# An antibody Fv against a YbaB/EbfC family nucleoid-associated protein

Target sequence: MFEQLREVNKLRKQAAELKREMERITVEVVEGGVKIVMRGDQQVEKIEYDGEAREDLKRAFNKAVKESQKKVAQKLSGLVSGMKIPSI

Starting antibody, heavy and light variable domains: VH: EVQLLESGGGLVQPGGSLRLSCAASGFDVSAINMAWVRQAPGKGLEWVSRIKADDGSTHYADSVKGRFTISRDNSKNTLYLQMNSLRAEDTAVYYCAGTSFNLLLEFLGLWSDALAHWGQGTLVTVSS VL: DIQMTQSPSSLSASVGDRVTITCRASQSIDDDLAWYQQKPGKAPKLLIYKASLLQTGVPSRFSGSGSGTEFSLTISGLQPDDFATYYCQQDYSLPYTFGQGTKVEIK

In silico complex, binder last:
Amino acid sequence: MFEQLREVNKLRKQAAELKREMERITVEVVEGGVKIVMRGDQQVEKIEYDGEAREDLKRAFNKAVKESQKKVAQKLSGLVSGMKIPSI
Amino acid sequence: EVQLLESGGGLVQPGGSLRLSCAASGFDVSAINMAWVRQAPGKGLEWVSRIKADDGSTHYADSVKGRFTISRDNSKNTLYLQMNSLRAEDTAVYYCAGTSFNLLLEFLGLWSDALAHWGQGTLVTVSS
Amino acid sequence: DIQMTQSPSSLSASVGDRVTITCRASQSIDDDLAWYQQKPGKAPKLLIYKASLLQTGVPSRFSGSGSGTEFSLTISGLQPDDFATYYCQQDYSLPYTFGQGTKVEIK
Repeated sequence: MFEQLREVNKLRKQAAELKREMERITVEVVEGGVKIVMRGDQQVEKIEYDGEAREDLKRAFNKAVKESQKKVAQKLSGLVSGMKIPSI
Repeated sequence: EVQLLESGGGLVQPGGSLRLSCAASGFDVSAINMAWVRQAPGKGLEWVSRIKADDGSTHYADSVKGRFTISRDNSKNTLYLQMNSLRAEDTAVYYCAGTSFNLLLEFLGLWSDALAHWGQGTLVTVSS
Repeated sequence: DIQMTQSPSSLSASVGDRVTITCRASQSIDDDLAWYQQKPGKAPKLLIYKASLLQTGVPSRFSGSGSGTEFSLTISGLQPDDFATYYCQQDYSLPYTFGQGTKVEIK
């Protein structure tokens, strides 16, 4: 229905705006010689161990986040009975 | 129901021009990324061009850059491909296509430029 | 441009078989890979996106895996309706190139 699709368009734009706001947030945590810089959308920008950059750890963490999100998407797709996810 | 319907294909001489249209229904043509993909007879798929939903920016394959122009008219809910300086190697079925949107996937950051919606295609033949 | 190479170019299989098609990228594309099915005279149909996510309405006998440069599409329990040509496509970097296709023939 066009009315439902126009609502989905509005929600898409609002979600994108919120996502951009989250991406602009940055936190830095230092724990036991490990420094992590993370965005508000949970993406790791930097991992350092004893002052040395660890690109391998950064890639592994971000990959794990993505794979976790894929599992959530797959499970929620299987649970859609009675719940309509706004889509185009 | 999302539907895409191409038109404007036909026979044209080398050096000629042709404009393809893609009428969209069931959604606003500006709501998702829209693309043209072509397939020469008996050959595989070739990405040609896309226009982004967000800012209307356009991108082209090198083989068509400078000769083809993708555009949309939101008041007619129609995507266009203006093809100029046509060559024999441009002979193909041209498909109009679009990405999907799903609010859950958007929230999870899993959107993609994969093409979920396709028209039936329109044949362009460039021959003397 | 990122080159996408599929193998095999064609295969023949029986109903009920498990078939696997592979796609290799000339450089890492993370998981930005889609799979399409195309039947003669028809438009392509999206099966899989993000390497492993099933498109709405696609039967669960289709699955995708891989990341980086090596990817596969698996059809578990091949059906007569699965006779088609299959294409991979990367959507990591413009232009979004396709593989050359794999034709699946039913014995």

The target is a nucleoid-associated protein of the YbaB/EbfC family from a bacterial candidate phylum. All structures and binding outcomes described here come from computation, and none has been measured. Numbering is sequential along each chain and follows no antibody convention. Antibody residues are labelled heavy or light, and unlabelled residues belong to the target.

The site comprises an N-terminal helical stretch from L5 to K19, a second helical stretch from K66 to V80, and the C-terminal loop from I85 to I88. Both helical stretches mix basic side chains with nonpolar ones. In the starting model, heavy CDR-H1 and CDR-H2 meet R12, while CDR-H3 pairs its backbone with P86 and I88 and reaches across to V72, A73 and L76. The light chain lies against K66, K70 and Q74.

Each trial alters the best design so far, called the incumbent, and is judged against it.

## CDR-H3 and the neighbouring light-chain loops

Trial 1 combines heavy F101M with heavy L108T and is predicted to impair binding. In the starting design, heavy F101 rests against V8, R12, S87 and I88, and heavy L108 covers V72 and A73. Methionine gives up the rigid ring, and threonine is shorter and more polar than leucine, so either could loosen the fit. The variant cannot be placed reliably on the target, which leaves the cause open. The starting design remains the incumbent.

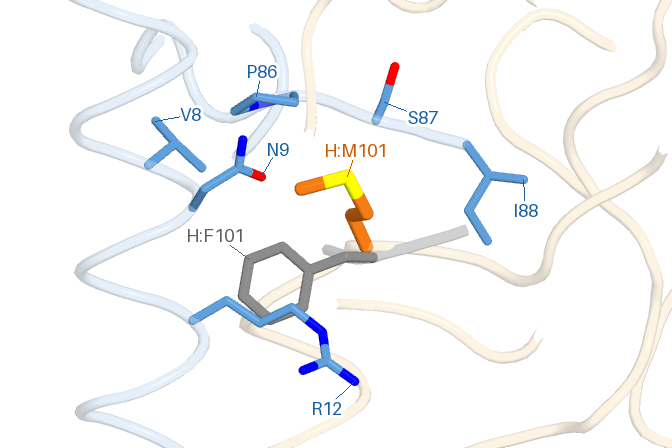
Heavy F101M beside target V8, R12 and P86 to I88, with the old side chain in gray, the new one in orange and target residues in blue. In every panel, a dashed line is a polar contact in that particular model; the discussion ignores those that don't recur across predictions.

In trial 2, the single change heavy L104F is predicted to improve binding. The leucine touches L76, whereas the phenylalanine lies against A73 and V80. Its broad ring probably covers this nonpolar face of the helix more fully. Elsewhere, heavy A31 comes against N9 and light S52 gains a hydrogen bond to K70. This variant becomes the incumbent.

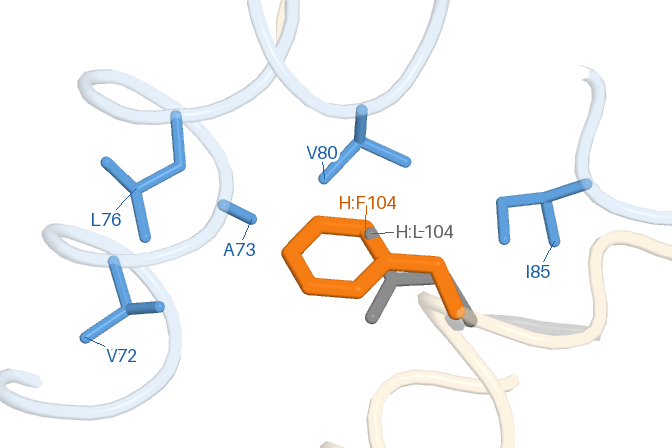
Heavy L104F among target V72, A73, L76, V80 and I85.

Trial 3 pairs heavy S100T with light S52R, and the prediction is that they are very harmful. Heavy S100 only grazes I88, while light S52 hydrogen-bonds to K70 and, through backbone, to Q74. An arginine here would put a long, positive side chain beside a lysine, a plausible source of repulsion. No dependable model of the complex emerges, however, and the threonine may also contribute. Both changes are dropped.

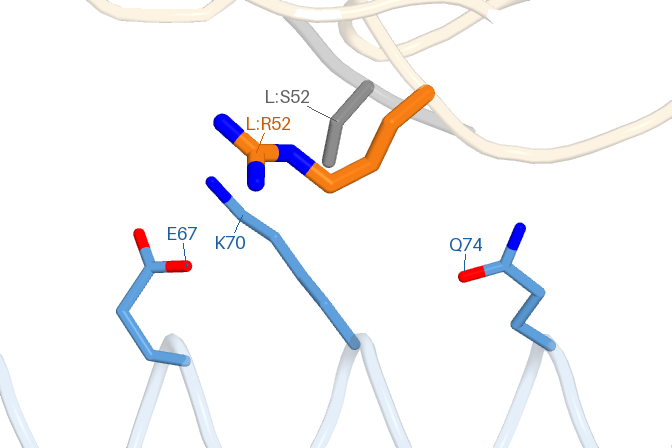
Light S52R near target E67, K70 and Q74.

Heavy L108K, tested alone in trial 4, is predicted to be harmful. The leucine's packing on V72 and A73 and its backbone hydrogen bond to Q69 give way to glancing contact with K19 and Q69. Neighbouring CDR-H3 residues find some new packing, but heavy F104 leaves V80 and heavy D54 loses its salt bridge to R12. A charged side chain seems ill suited to this nonpolar patch, and the leucine stays.

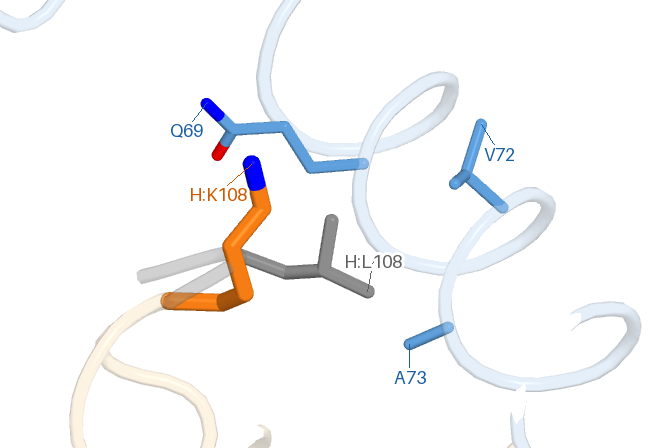
Heavy L108K beside target Q69, V72 and A73.

Trial 5 introduces heavy F104I and light D31L, which together are predicted to impair binding severely. Isoleucine removes the ring that lies on A73 and V80, and leucine removes the carboxylate that forms salt bridges with K66 and K70. Either loss could matter, but the new complex is too uncertain to show which does. The incumbent is unchanged.

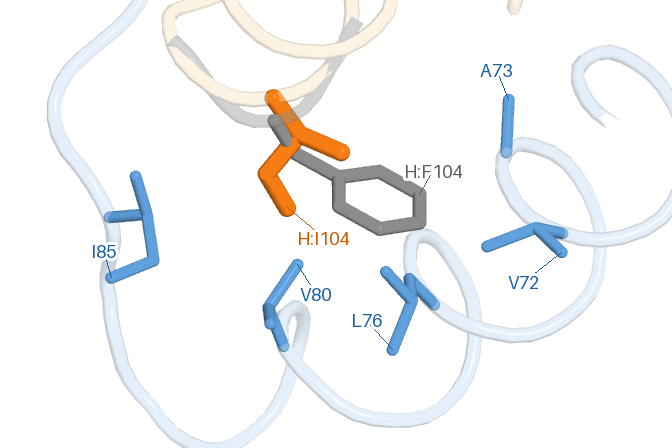
Heavy F104I among target V72, A73, L76, V80 and I85.

## The N-terminal helix and the contacts at K70

In trial 6, heavy A53T with heavy G109N is predicted to be helpful. The CDR-H2 alanine scarcely reaches R12, and the CDR-H3 glycine has no stable contact. The threonine now hydrogen-bonds to R12 and the asparagine to K19, while heavy D28 picks up a hydrogen bond to N9. Small polar groups appear to suit these exposed basic residues, although the share of each change is unknown. Both are carried forward.

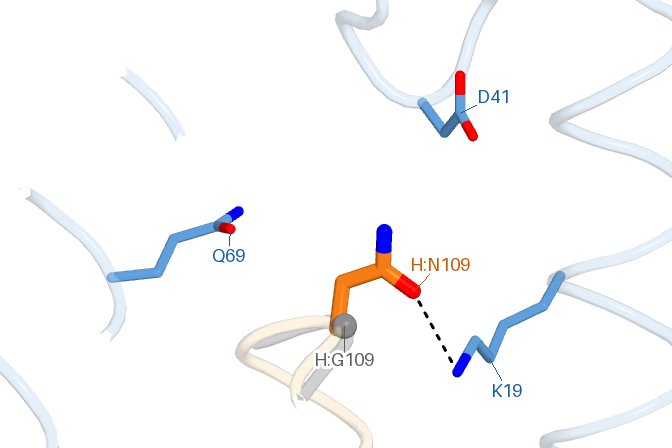
Heavy G109N with target K19, D41 and Q69.

Trial 7 makes the changes heavy L108K and light L53F, and a large impairment of binding is predicted. In the incumbent, heavy L108 sits on V72 and A73, and light L53 lies along K70 and Q74. The variant has no trustworthy bound arrangement. The lysine was already unfavourable on its own in an earlier incumbent, so the result says little about the phenylalanine. Neither is kept.

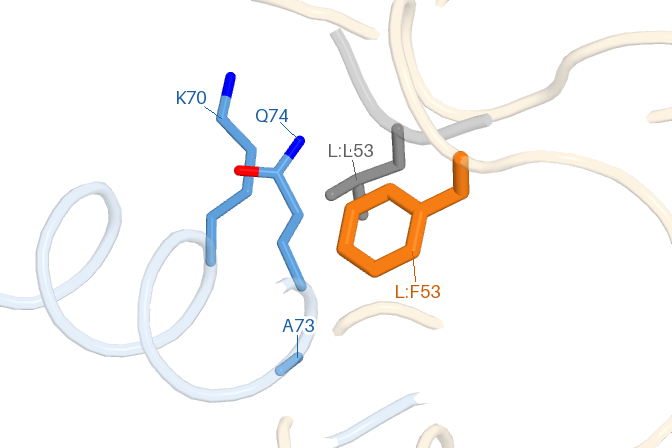
Light L53F beside target K70, A73 and Q74.

Trial 8 tests heavy A31E in CDR-H1, a change predicted to impair binding. The glutamate preserves the alanine's contact with N9 and the backbone hydrogen bond to R12. It also touches I88 and hydrogen-bonds to the backbone of N9, while heavy D28 loses its bond to that residue. These contacts do not clearly explain the result. One possibility is that partly burying a carboxylate without a charged partner costs more than it returns. The alanine is retained.

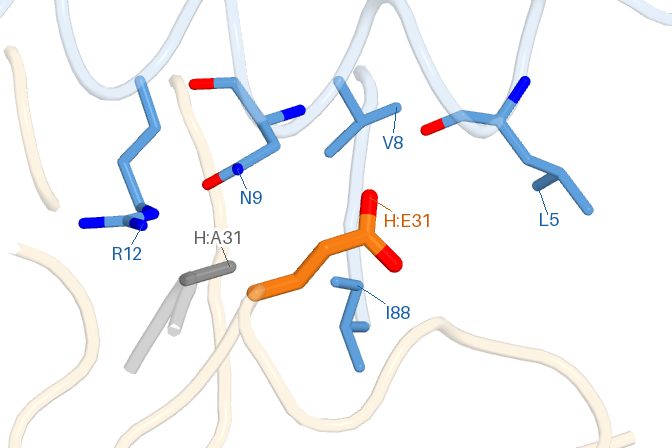
Heavy A31E among target L5, V8, N9, R12 and I88.

For trial 9, heavy E106F and heavy W111E are made together and are predicted to improve binding. Heavy E106 gives up its salt bridge with K19, and the phenylalanine instead lies across A15, A16 and K19, with a backbone hydrogen bond to the lysine. The glutamate at heavy 111, where tryptophan made little contact, takes over the salt bridge. Heavy F107 also settles onto A15 and L18, although heavy F101 slips off V8 and S87. The likely advantage is that a nonpolar patch is covered while K19 still has a countercharge. The pair enters the incumbent.

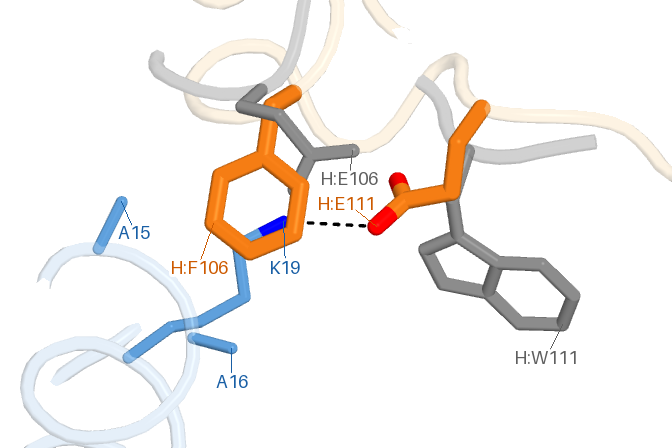
Heavy E106F and heavy W111E beside target A15, A16 and K19.

Trial 10 restores two starting residues through heavy T53A and heavy F106E, and this is predicted to be harmful. The hydrogen bond from heavy 53 to R12 disappears. The glutamate regains its salt bridge with K19 but does not cover A15 and A16 as the ring does. This supports the value of the threonine, the phenylalanine or both, without separating them. Both stay in the incumbent.

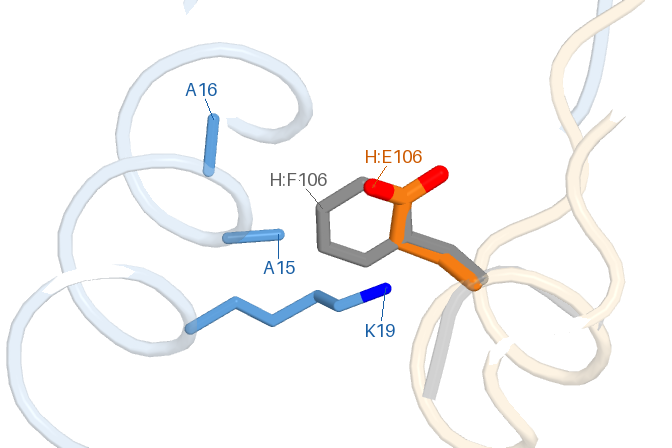
Heavy F106E beside target A15, A16 and K19.

## The C terminus and the surroundings of R12

In trial 11, heavy H117F at the end of CDR-H3 is predicted to impair binding. The histidine hydrogen-bonds to the backbone of I88, the target's last residue, whereas phenylalanine can only rest against it. The bond between heavy D28 and N9 is also lost. The exposed end of the chain seems to favour a polar partner here, and the histidine is kept.

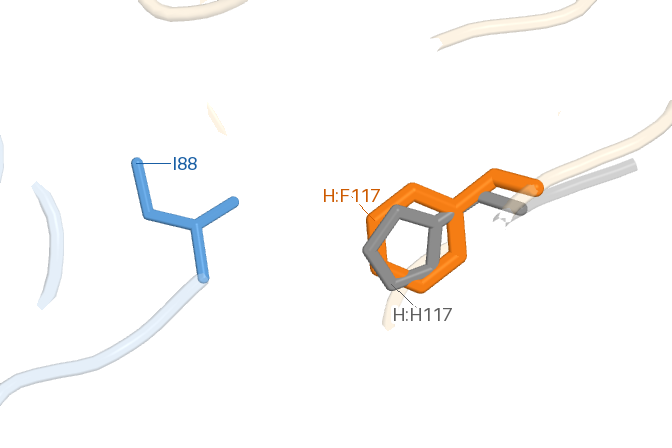
Heavy H117F next to target I88.

Heavy T53W and heavy F107Q, combined in trial 12, are predicted to be harmful. Tryptophan lies against R12 and K13 but forfeits the threonine's hydrogen bond, and the glutamine holds none of the ring's contact with A15 and L18. The salt bridges also rearrange: heavy D54 releases R12, and heavy E111 switches from K19 to R12. Crowding near the arginine, lost nonpolar cover or both may be responsible. The incumbent stands.

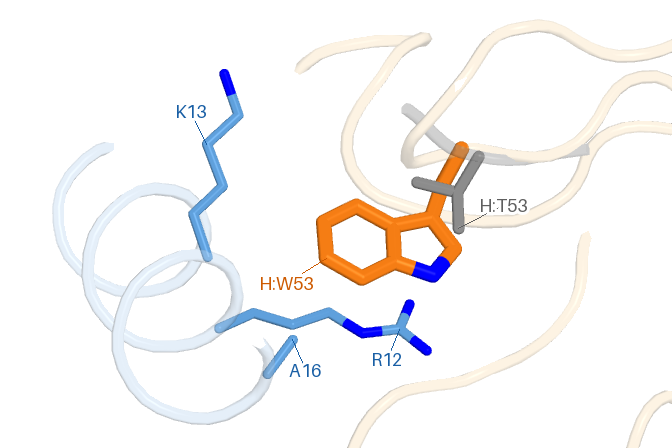
Heavy T53W beside target R12, K13 and A16.

Trial 13 joins heavy A31P to light A51L, with impaired binding as the predicted outcome. Proline keeps the alanine's contacts and adds packing on R12, while light 51 remains at the fringe of K70. The main losses lie elsewhere, between heavy D28 and N9, heavy F101 and I88, and heavy L108 and Q69. A small shift of the loops may be involved, but the local contacts offer no clear cause. Neither change is adopted.

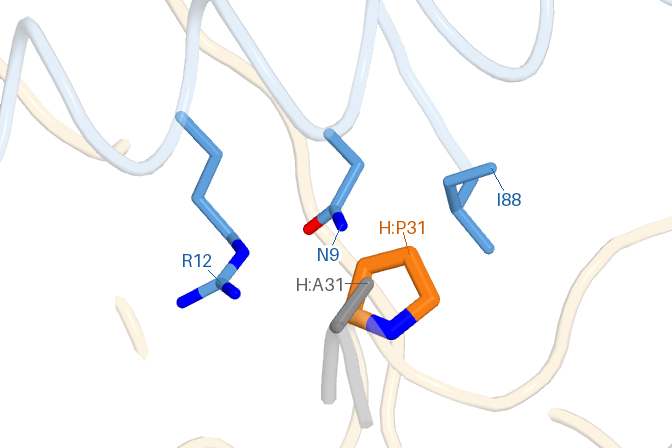
Heavy A31P among target N9, R12 and I88.

## The helix around A73 and the CDR-H1 edge

In trial 14, heavy F101I with heavy F104Y is predicted to be strongly harmful. Isoleucine keeps the contacts with R12 and I88, including the backbone pairing. Tyrosine stays on A73 and V80 but exchanges I85 for L76 and S77. CDR-H1 meanwhile loses its hydrogen bonds to N9 and R12 and the contact of heavy I32 with I88, though heavy D28 finds R6. A smaller residue at heavy 101 or an added hydroxyl at heavy 104 could unsettle the fit, but the local contacts hardly account for so large an effect. Both phenylalanines remain.

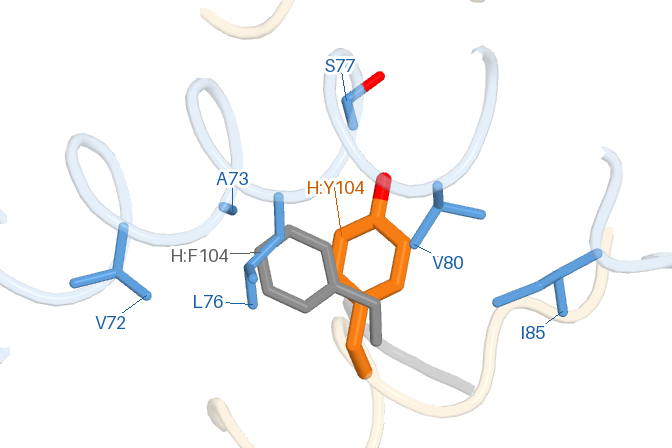
Heavy F104Y among target V72, A73, L76, S77, V80 and I85.

Trial 15 brings together heavy S30D and heavy L110I and is predicted to be helpful. The serine only skims N9 and R12, whereas the aspartate hydrogen-bonds to N9 and forms a salt bridge with K13. At heavy 110, packing shifts from Q69 and K70 to K70 and A73. The gain comes despite the loss of the salt bridge from heavy E111 to K19 and the backbone bond from heavy L108 to Q69. The new charge pair is a plausible reason, although neither change is tested alone. Both join the incumbent.

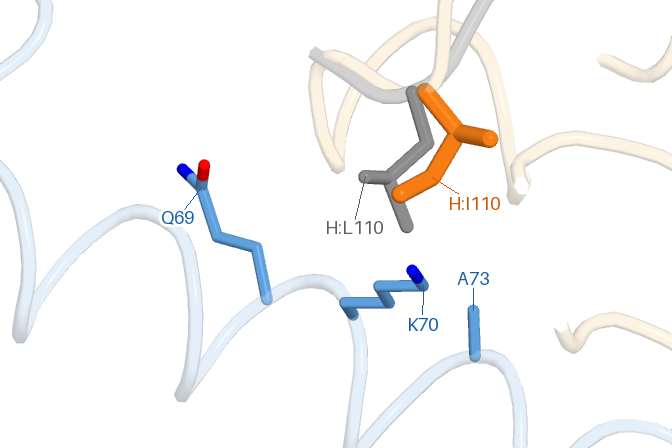
Heavy L110I beside target Q69, K70 and A73.

Trial 16 makes the single change heavy L108S, which is predicted to impair binding greatly. Leucine spans Q69, V72 and A73, while serine just brushes Q69. Heavy I110 also leaves A73, and heavy F104 moves from V80 to L76. The return of the salt bridge from heavy E111 to K19 does not compensate. As the threonine and lysine variants also suggest, heavy 108 appears to need nonpolar bulk, perhaps partly to hold its neighbours in place. The change is rejected.

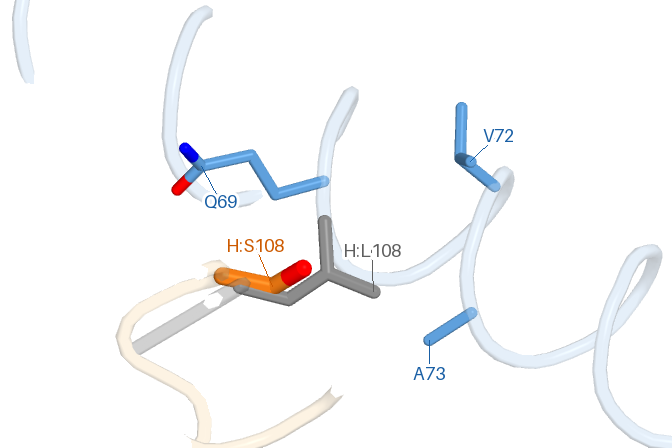
Heavy L108S beside target Q69, V72 and A73.

## The resulting interface

The best design overall is the incumbent from trial 15. It carries heavy S30D, A53T, L104F, E106F, G109N, L110I and W111E, with the light chain unchanged. It is predicted to bind far better than the starting design, and its interface is modelled with confidence.

Final sequences: VH: EVQLLESGGGLVQPGGSLRLSCAASGFDVDAINMAWVRQAPGKGLEWVSRIKTDDGSTHYADSVKGRFTISRDNSKNTLYLQMNSLRAEDTAVYYCAGTSFNLFLFFLNIESDALAHWGQGTLVTVSS VL: DIQMTQSPSSLSASVGDRVTITCRASQSIDDDLAWYQQKPGKAPKLLIYKASLLQTGVPSRFSGSGSGTEFSLTISGLQPDDFATYYCQQDYSLPYTFGQGTKVEIK

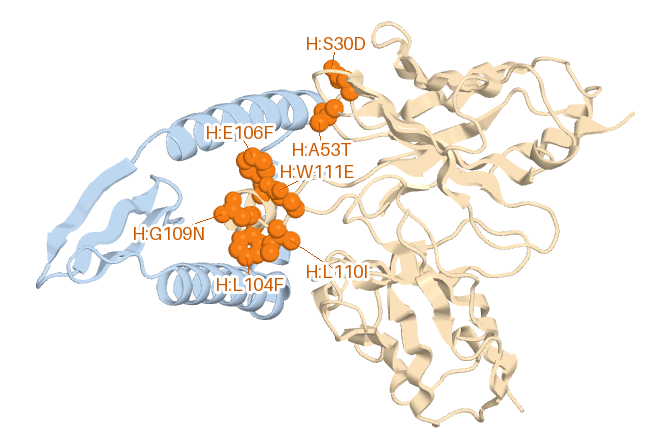
The whole final complex, with the target in pale blue, the antibody in pale orange and the side chains that differ from the start as orange spheres.

The predictions favour a nonpolar CDR-H3 that covers both helical stretches. Changes made singly give the firmest support to leucine at heavy 108, over V72 and A73, and phenylalanine at heavy 104, over A73 and V80. Paired changes suggest keeping aromatic rings at heavy 106 and 107, against A15, A16 and L18, and at heavy 101, against R12 and I88. The target's tail is held by backbone pairing with heavy 101 and 103, and it prefers hydrogen-bonding histidine to phenylalanine at heavy 117.

Around this core, the favoured design offers short acidic or polar side chains to the target's exposed polar and basic residues. Heavy D28 and D30 meet N9, with heavy D30 also reaching K13. Heavy T53 and D54 meet R12, heavy N109 meets K19, and light D31 and S52 meet K70. Most of this evidence concerns combinations, so it is weaker for any one position.

The predictions argue most clearly against a small polar or charged residue at heavy 108 and against glutamate at heavy 31. More tentatively, they discourage proline at heavy 31, isoleucine or tyrosine at heavy 104, a bulky ring at heavy 53, and any added positive charge or lost negative charge beside K66 and K70.